# Minibinder design review: thioredoxin reductase from Cyanidiaceae

The target is thioredoxin reductase from Cyanidiaceae.

Target sequence: MGRSSLDGEAEKQVKSALEERGVVVVFSKTYCGFCAAVKRLFERLGIPYKALELDLLPLGAAMQRVLAGMTGQRTVPSVWVRGQHLGGNDAVQELYRAGRLLPILDAAGIVHG

Starting binder sequence: MSEEDRERIERLLEKLNEDNFDEFMEVLGGGEEQTEVMRNLFEKAESEKELEMAFDQMRSFMEDQLEESESREELFERLERVVENQ

Modelled complex:
């Protein structure tokens, strides 16, 4: 639940970011090793993604709280496809290892290499 | 995060200023780009809302670094020395 006036504006930015199509959306921080790991997976597989670096955005901390309220995940990376939350780095790596990641991208119309 | 830790963070933030900012960020492990972005948030804040954004971002960074620290108490003590030596 949003606790401050910042959370309302942050919710708008989160929802706007989730309207992106054709790319995986990654809420990220520049100093986060797990964020780097998921980006490396996407780059290796030719999966297009857009990273929002929450530590560089004025409302980034509030956006992280909004994401936690929506999903229960308080951490970054927070990975999204066509408005669907996939989870963090571990969840995405497991989806790939299980052969489930690419079909999800295909169903979402995300062209990958 | 304990309520005691949150109170400690708030006391540190009350003492944060231009003279100790750089050392404070260095002790927290802030990189050059992150430090500059954070500095700009505080320096360019013109409203209570913008200042709230700056403190919100700093609080979030402090929480992340405390969680990653091998000794939360040692990190707290180092930060306290930075703001008390001014």
């Amino acid at each position: 639940m949003g606790r401050s006036s910042l959370d309302g504006e942050a919710e708008k930015q989160v929802k706007s970011a989730l309207e992106e199509r054709g790319v995986v959306v990654v809420f990220s921080k520049t100093y986060c090793g797990f964020c780097a790991a998921v980006k490396r997976l996407f780059e290796r597989l030719g999966i297009p993604y857009k990273a929002l670096e929450l530590d560089l955005l004025p409302l980034g901390a509030a956006m992280q709280r909004v994401l936690a309220g929506m999903t229960g995940q308080r951490t970054v990376p927070s990975v999204w496809v066509r408005g669907q939350h996939l989870g963090g780095n571990d969840a995405v790596q497991e989806l790939y290892r299980a052969g489930r990641l690419l079909p999800i991208l295909d169903a979402a119309g995300i062209v990958h290499g | 995060m304990s309520e005691e830790d949150r109170e400690r963070i708030e006391r540190l933030l009350e003492k944060l200023n231009e003279d100790n900012f750089d050392e404070f960020m260095e002790v927290l492990g802030g990189g050059e780009e992150q430090t500059e972005v954070m500095r700009n948030l505080f320096e360019k804040a013109e409203s209570e809302k913008e200042l709230e954004m700056a403190f919100d971002q700093m609080r979030s960074f402090m929480e992340d670094q405390l969680e990653e620290s091998e000794s939360r108490e040692e990190l707290f003590e180092r930060l306290e020395r930075v703001v008390e030596n001014q």

All structures and binding changes described here are computational predictions, not experimental observations.

## Binder helix 4 and the target's Leu6, Lys29 and Arg65

Following E52K/D56E, the binder is predicted to bind much more weakly than the starting design, which remains the incumbent. Binder Glu52 and Asp56 both rest against target Leu6, and Asp56 forms a salt bridge with target Arg65. Lys52 finds no steady partner, while Glu56 keeps the bridge but leaves Leu6. Elsewhere, binder Gln34 gains a hydrogen bond to target Asp55, and binder Gln57 loses contact with target Pro58. Keeping the charge pair is apparently not enough when the surrounding packing loosens.

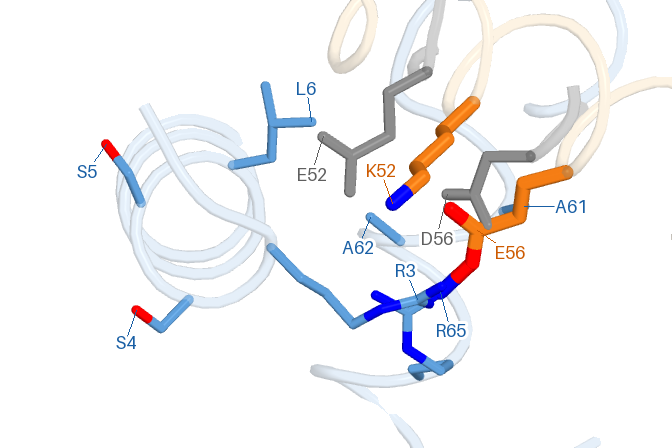
E52K/D56E near target Arg3, Leu6 and Arg65, with old side chains in gray, new ones in orange and target residues in blue. The close-ups each come from a single predicted structure, whose polar contacts are dashed; the text follows the consensus of the predictions, so the two can differ.

Modelled affinity after E52L/D64A stands far below that of the incumbent. Binder Asp64 pairs with the charge of target Lys29, and both touches and hydrogen-bonds to target Tyr31. Alanine can make neither polar interaction, a plausible cost, but the mutant has no reliable bound structure and Leu52 may also contribute.

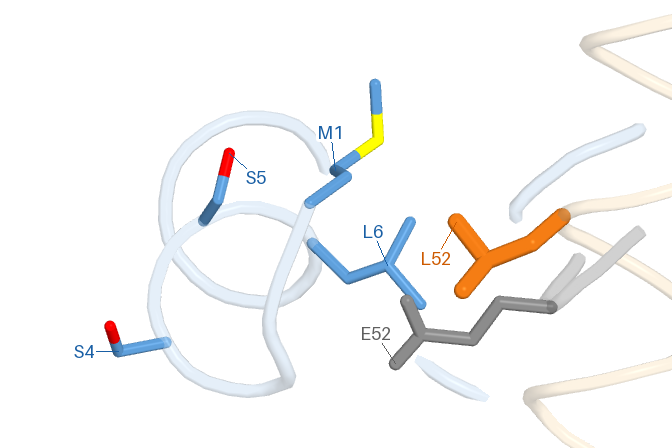
E52L beside target Met1, Ser4, Ser5 and Leu6.

For the binder carrying K49E/D64N, predicted association is strongly disfavored relative to the incumbent. No dependable binding arrangement emerges. Binder Lys49 lies against target Leu6, and glutamate would put a negative charge near target Glu9. Asparagine at binder position 64 keeps aspartate's shape but lacks the charge that pairs with target Lys29, so either substitution could spoil the electrostatic match.

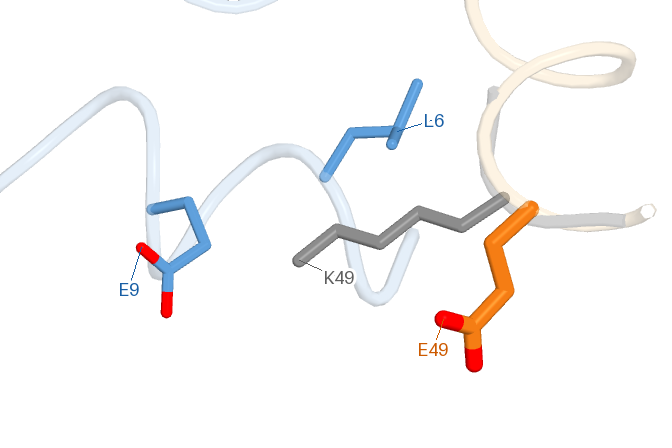
K49E laid onto the earlier design's pose, with target Leu6 and Glu9.

Predicted affinity for the K49N/D56Q mutant goes down sharply. Binder Asn49 only grazes target Gly2, Ser5 and Leu6, and binder Gln56 makes only glancing contact around target Leu6 and Arg65. Looser packing and the loss of the Arg65 salt bridge are both likely costs.

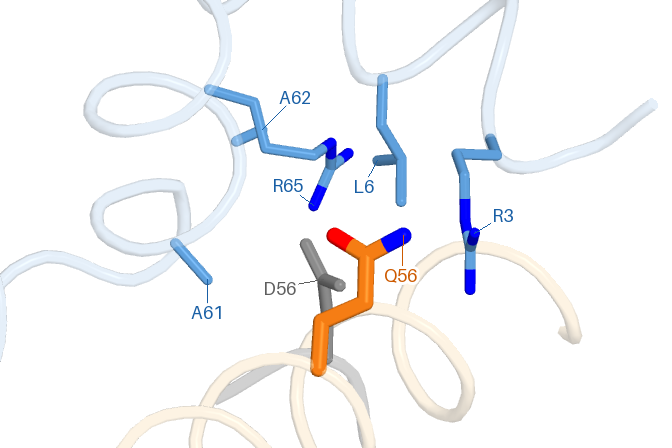
D56Q among target Arg3, Leu6, Ala61, Ala62 and Arg65.

## Binder Gln57 and the target backbone

Following V37I/Q57S, the binder is expected to bind far more weakly than the incumbent. Val37, on binder helix 3, touches target Leu56. Gln57, on helix 4, hydrogen-bonds to the backbone of target Leu54, Leu57 and Ala61 and leans on Pro58. The mutant cannot be placed with confidence, but serine is probably too short to span those backbone groups.

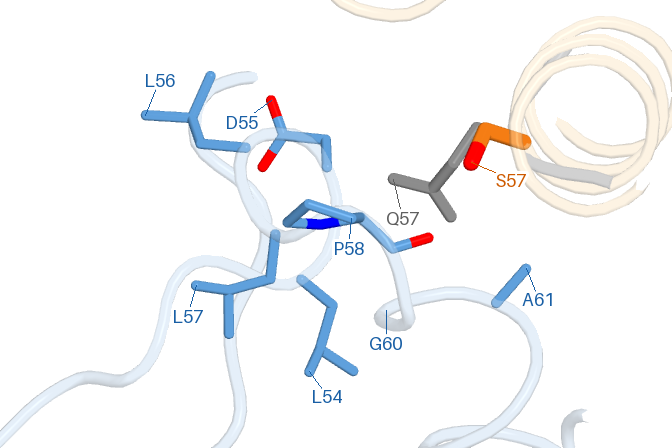
Q57S laid onto the earlier design's pose, with target Leu54, Leu57, Pro58 and Ala61.

Computed affinity after Q57M/S60D stands far below that of the incumbent, and the bound geometry is uncertain. Methionine has roughly glutamine's reach but no amide to offer the target backbone. Aspartate also replaces binder Ser60, a hydrogen-bond partner of target Lys29, so the loss cannot be assigned to one position.

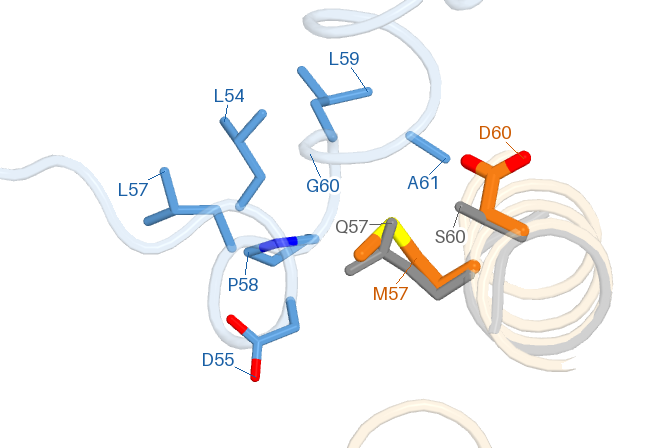
Q57M/S60D laid onto the earlier design's pose, near target Leu54, Leu57, Pro58 and Ala61.

For the binder carrying E33Q/Q57Y, modelled association is heavily disfavored relative to the incumbent. Binder Glu33 contacts target Leu56, and glutamine preserves its size. Tyrosine at position 57 is the more drastic change, putting a rigid ring where a slim amide meets the target backbone. Poor fit is plausible, though there is no trustworthy complex to confirm it.

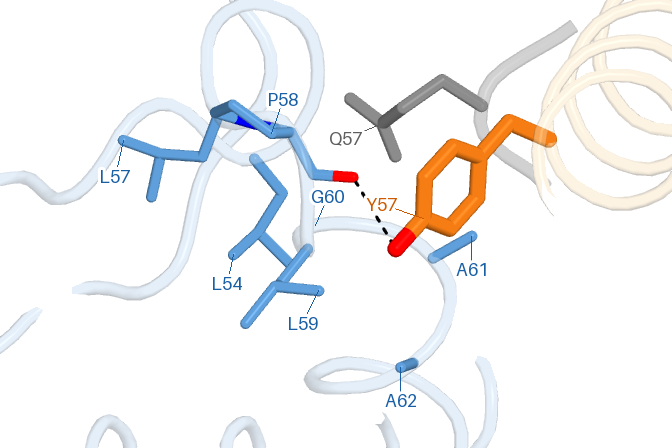
Q57Y beside target Leu54, Leu57, Pro58, Gly60 and Ala61.

## Binder helix 3 and its neighbors on helix 4

Predicted affinity for the E33R/L41M mutant goes up, and it becomes the incumbent, carrying both substitutions forward. Binder position 33 shifts from target Leu56 to Thr30. Position 41 gives up its contact with target Pro58, and the flexible methionine only brushes Asp55, Leu56 and Leu57. These contacts do not explain the gain or show which substitution supplies it.

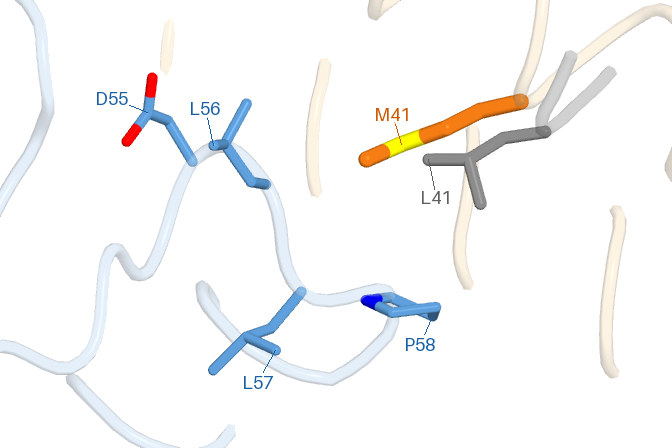
L41M beside target Asp55, Leu56, Leu57 and Pro58.

Following Q34T/Q57Y, the binder is predicted to bind much more weakly than the new incumbent. Its position on the target is unresolved. In the incumbent, binder Gln34 hydrogen-bonds to target Thr30 and Asp55 and touches Tyr31, partners that the shorter threonine may not reach. Tyrosine again removes the amide through which binder Gln57 holds the target backbone.

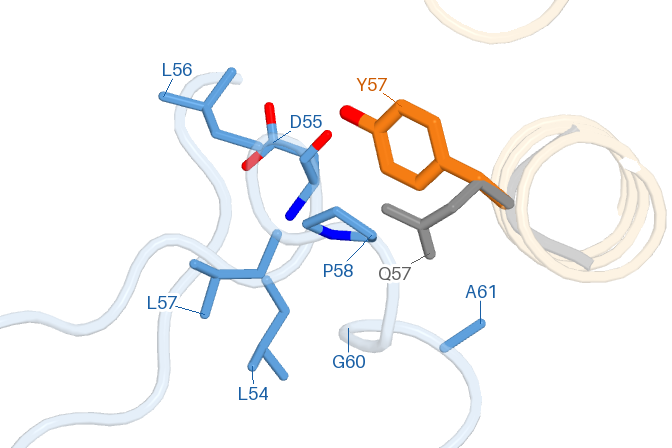
Q57Y laid onto the earlier design's pose, with target Leu54, Leu57, Gly60 and Ala61.

Modelled affinity after M41L/F61M stands below that of the incumbent. Restored binder Leu41 regains target Pro58, and binder Arg33 picks up Leu56. Met61 touches target Tyr31 as Phe61 does, but binder Gln34 loses its contact with that ring. Poorer packing around Tyr31 may outweigh the recovered contacts, although the reversion at position 41 could also matter.

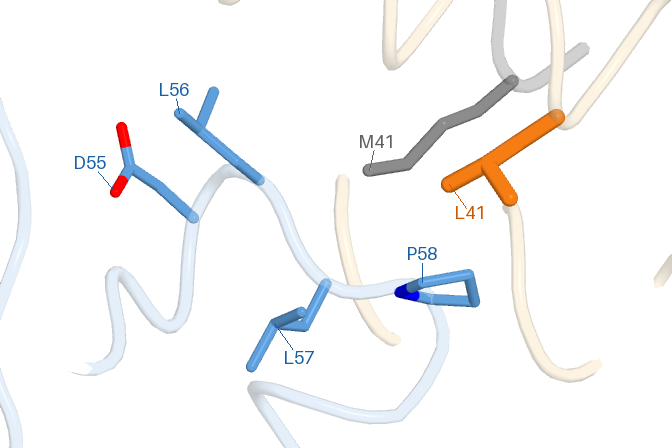
M41L beside target Asp55, Leu56, Leu57 and Pro58.

For the binder carrying E52Q/F61Y, computed association is strongly disfavored relative to the incumbent. Both substitutions look conservative: one removes a charge beside target Leu6, and the other adds a hydroxyl to the ring facing target Tyr31. Yet no convincing complex results, and the cause stays open.

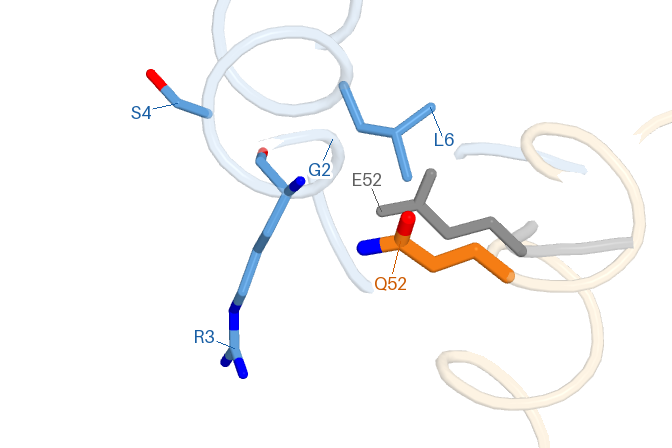
E52Q near target Gly2, Arg3, Ser4 and Leu6.

Predicted affinity for the Q34R/K49R mutant goes down. Binder Arg34 keeps target Thr30 and Tyr31 as partners and forms a salt bridge with Asp55. Binder Arg49 retains the lysine's contact with target Leu6 and its salt bridge with Glu9, adding a hydrogen bond to the Ser5 backbone. The contacts do not account for the decline; desolvating and ordering the arginines may cost more than their new interactions return.

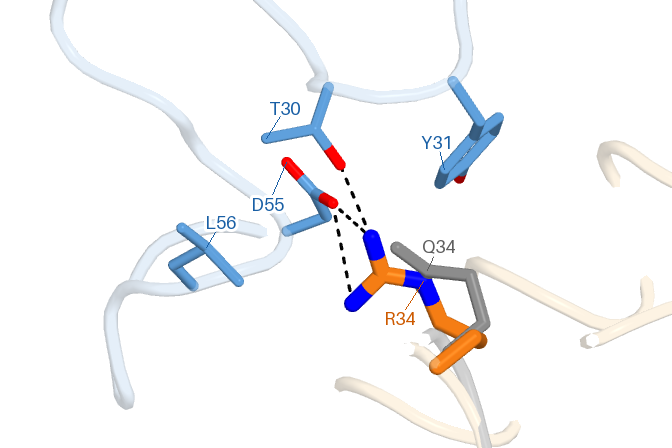
Q34R among target Thr30, Tyr31, Asp55 and Leu56.

Following Q34E/E52D, the binder is expected to bind far more weakly than the incumbent. Binder Glu34 loses the glutamine's hydrogen bonds and only skims target Thr30 and Tyr31, perhaps repelled by target Asp55. Binder Asp52 keeps its charge but, being a methylene shorter, scarcely reaches target Leu6.

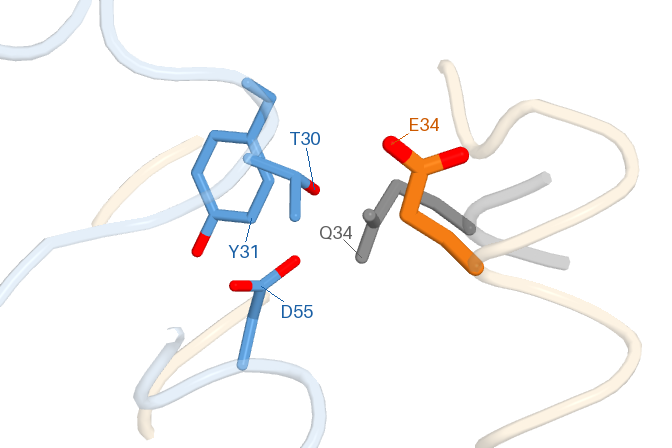
Q34E beside target Thr30, Tyr31 and Asp55.

Computed affinity after Q34T/Q57F stands far below that of the incumbent, with no reliable placement on the target. Phenylalanine's side chain cannot replace the hydrogen bonds of binder Gln57. Small, flexible and aromatic replacements all accompany large losses, which points to a need for the amide, though each comes with another substitution.

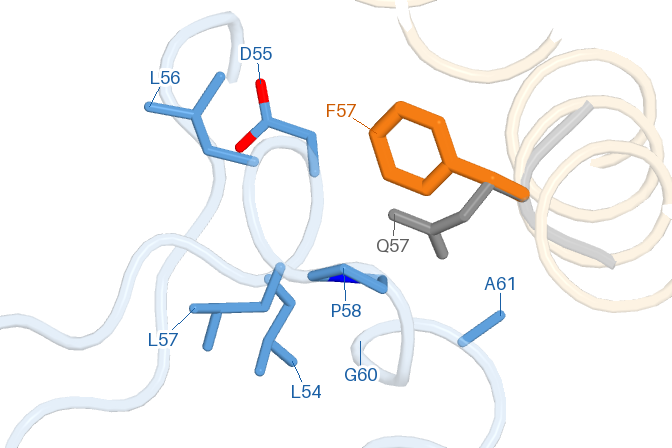
Q57F laid onto the earlier design's pose, with target Leu54, Leu57, Gly60 and Ala61.

## The patch around target Leu6

For the binder carrying M53F/D56M, predicted association is heavily disfavored relative to the incumbent. Binder Met53 nestles among target Leu6, Pro58 and Leu59, where a rigid ring may fit less well. Methionine at binder position 56 cannot form the salt bridge to target Arg65. Both explanations rest on the incumbent's structure, since the mutant's is uncertain.

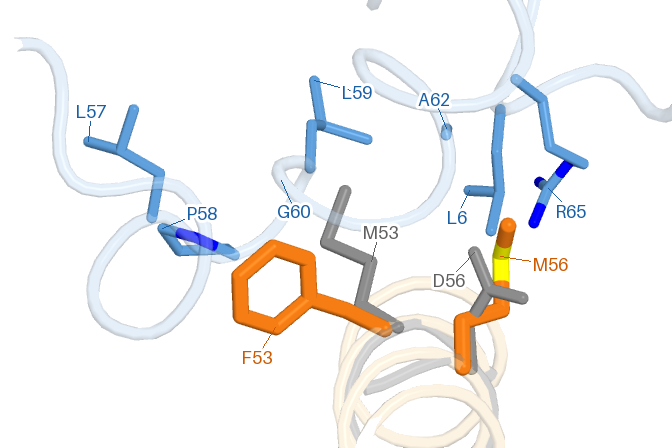
M53F/D56M laid onto the earlier design's pose, with target Leu6, Pro58, Leu59 and Arg65.

Predicted affinity for the V37I/K49L mutant stays about the same, and neither substitution is carried forward. Binder Ile37 still meets target Leu56. Leu49 keeps target Leu6 but loses the Glu9 salt bridge, while binder Glu52 gains contact with target Gly2 and a hydrogen bond to the Arg3 backbone. The Glu9 bridge therefore seems replaceable when Leu6 stays covered. Tolerance of Ile37 here also suggests that Q57S drives the earlier V37I/Q57S loss.

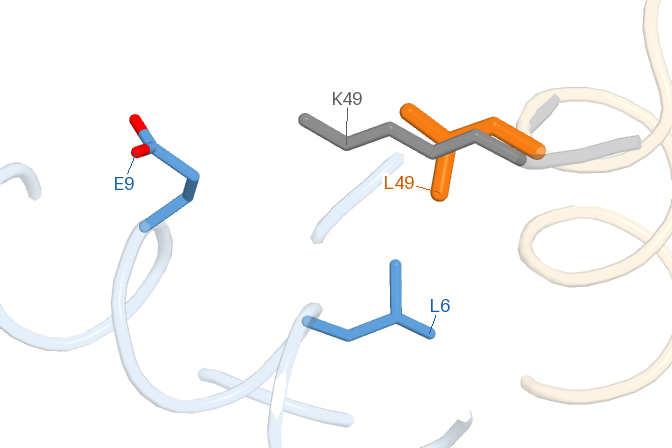
K49L beside target Leu6 and Glu9.

## The surface around target Tyr31 and Leu56

Following Q34L/Q65M, the binder is predicted to bind more strongly, and this mutant becomes the incumbent. Binder Leu34 trades hydrogen bonds with target Thr30 and Asp55 for close packing against Asp55, and still touches Tyr31. On helix 4, Met65 settles against target Tyr31, which Gln65 hardly reaches. Binder Arg33 and Met41 gain contacts with target Leu56 and Pro58 respectively, and binder Gln57 adds a hydrogen bond to the target's Gly60 backbone. More nonpolar cover for Tyr31 may seat the whole interface better, but the credit belongs to the pair.

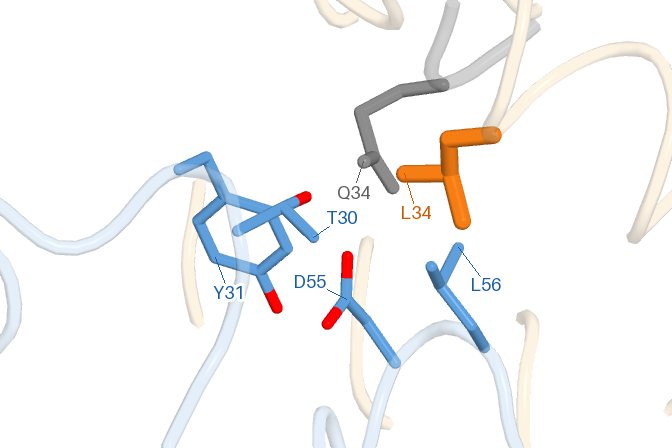
Q34L among target Thr30, Tyr31, Asp55 and Leu56.

Modelled affinity after D56W/F61I stands far below that of the incumbent. Binder Trp56 spreads over target Arg3, Ala61, Ala62 and Arg65 but has no salt bridge or Leu6 contact, while Ile61 still touches target Tyr31. Binder Lys49 moves from target Leu6 to Gly2, binder Glu52 also leaves Leu6, and binder Met53 loses target Leu59. The bulky indole may be prying its neighbors off this hydrophobic patch.

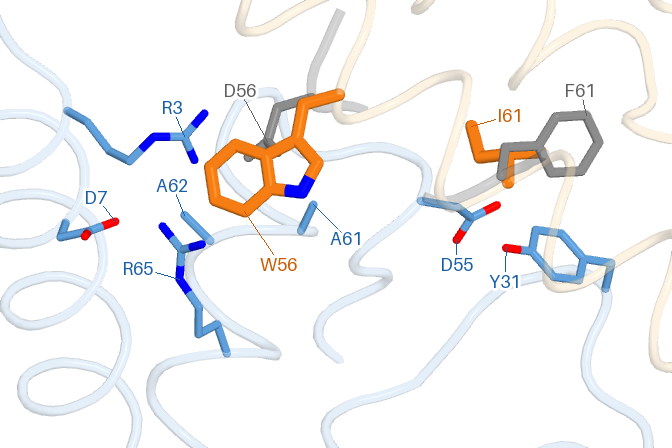
D56W/F61I with target Arg3, Tyr31, Ala61, Ala62 and Arg65.

For the binder carrying V37P/M65F, computed association is strongly disfavored relative to the incumbent. Pro37 and Phe65 keep their respective target partners, Leu56 and Tyr31. However, binder Arg33 loses target Leu56, binder Leu34 loses target Asp55, and binder Gln57 loses its bond to the target's Gly60 backbone. Proline lacks a backbone amide hydrogen and may distort helix 3, although crowding by Phe65 is also possible.

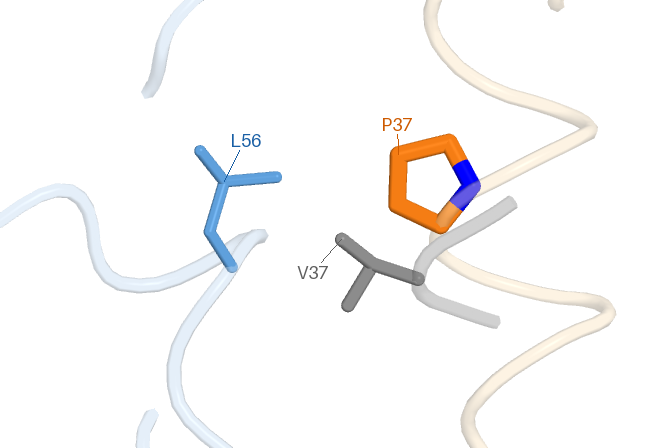
V37P beside target Leu56.

## The interface as a whole

The best design combines E33R/L41M with Q34L/Q65M, and its predicted binding is far stronger than that of the starting design.

Final binder sequence: MSEEDRERIERLLEKLNEDNFDEFMEVLGGGERLTEVMRNMFEKAESEKELEMAFDQMRSFMEDMLEESESREELFERLERVVENQ

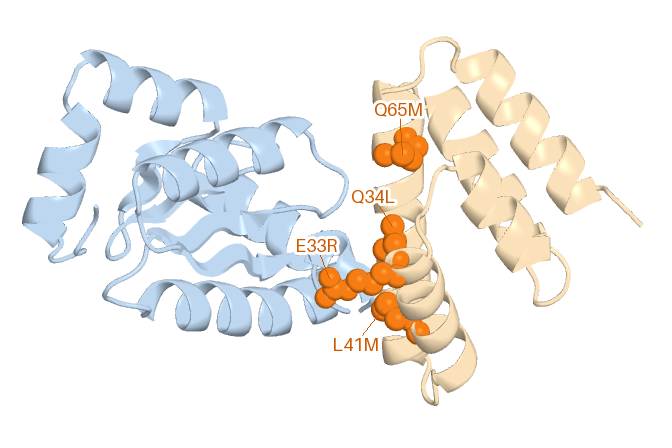
The whole final complex, with the target in pale blue, the binder in pale orange and the side chains that differ from the start as orange spheres.

The final interface is modelled with confidence, but every mutant changes a pair of residues, so preferences at single positions remain inferences. At the center, the predictions favor glutamine at binder position 57, hydrogen-bonded to the backbone of target Leu54, Asp55, Leu57, Gly60 and Ala61. They favor short acids on either side: binder Asp56 for target Arg65, and binder Asp64 for target Lys29 and Tyr31, with binder Ser60 also bonding to Lys29.

Around these polar anchors, the predictions favor covering the target's exposed hydrophobic side chains. Target Tyr31 takes nonpolar binder residues, namely Leu34, Phe61 and Met65. Target Leu6 takes the binder's flexible Met53, its full-length Glu52 and an aliphatic stretch at position 49, from lysine or leucine. Target Leu56 takes binder Arg33 together with valine or isoleucine at 37, while target Pro58 takes binder Met41 and Met53.

The predictions argue against replacing binder Gln57, Glu52 or Phe61, neutralizing Asp56 or Asp64, placing a charge at 34 or an acid at 49, forcing large rings into 53 or 56, and putting proline in helix 3. They favor adding nonpolar contact around target Tyr31 while leaving the polar anchors and the packing around target Leu6 intact.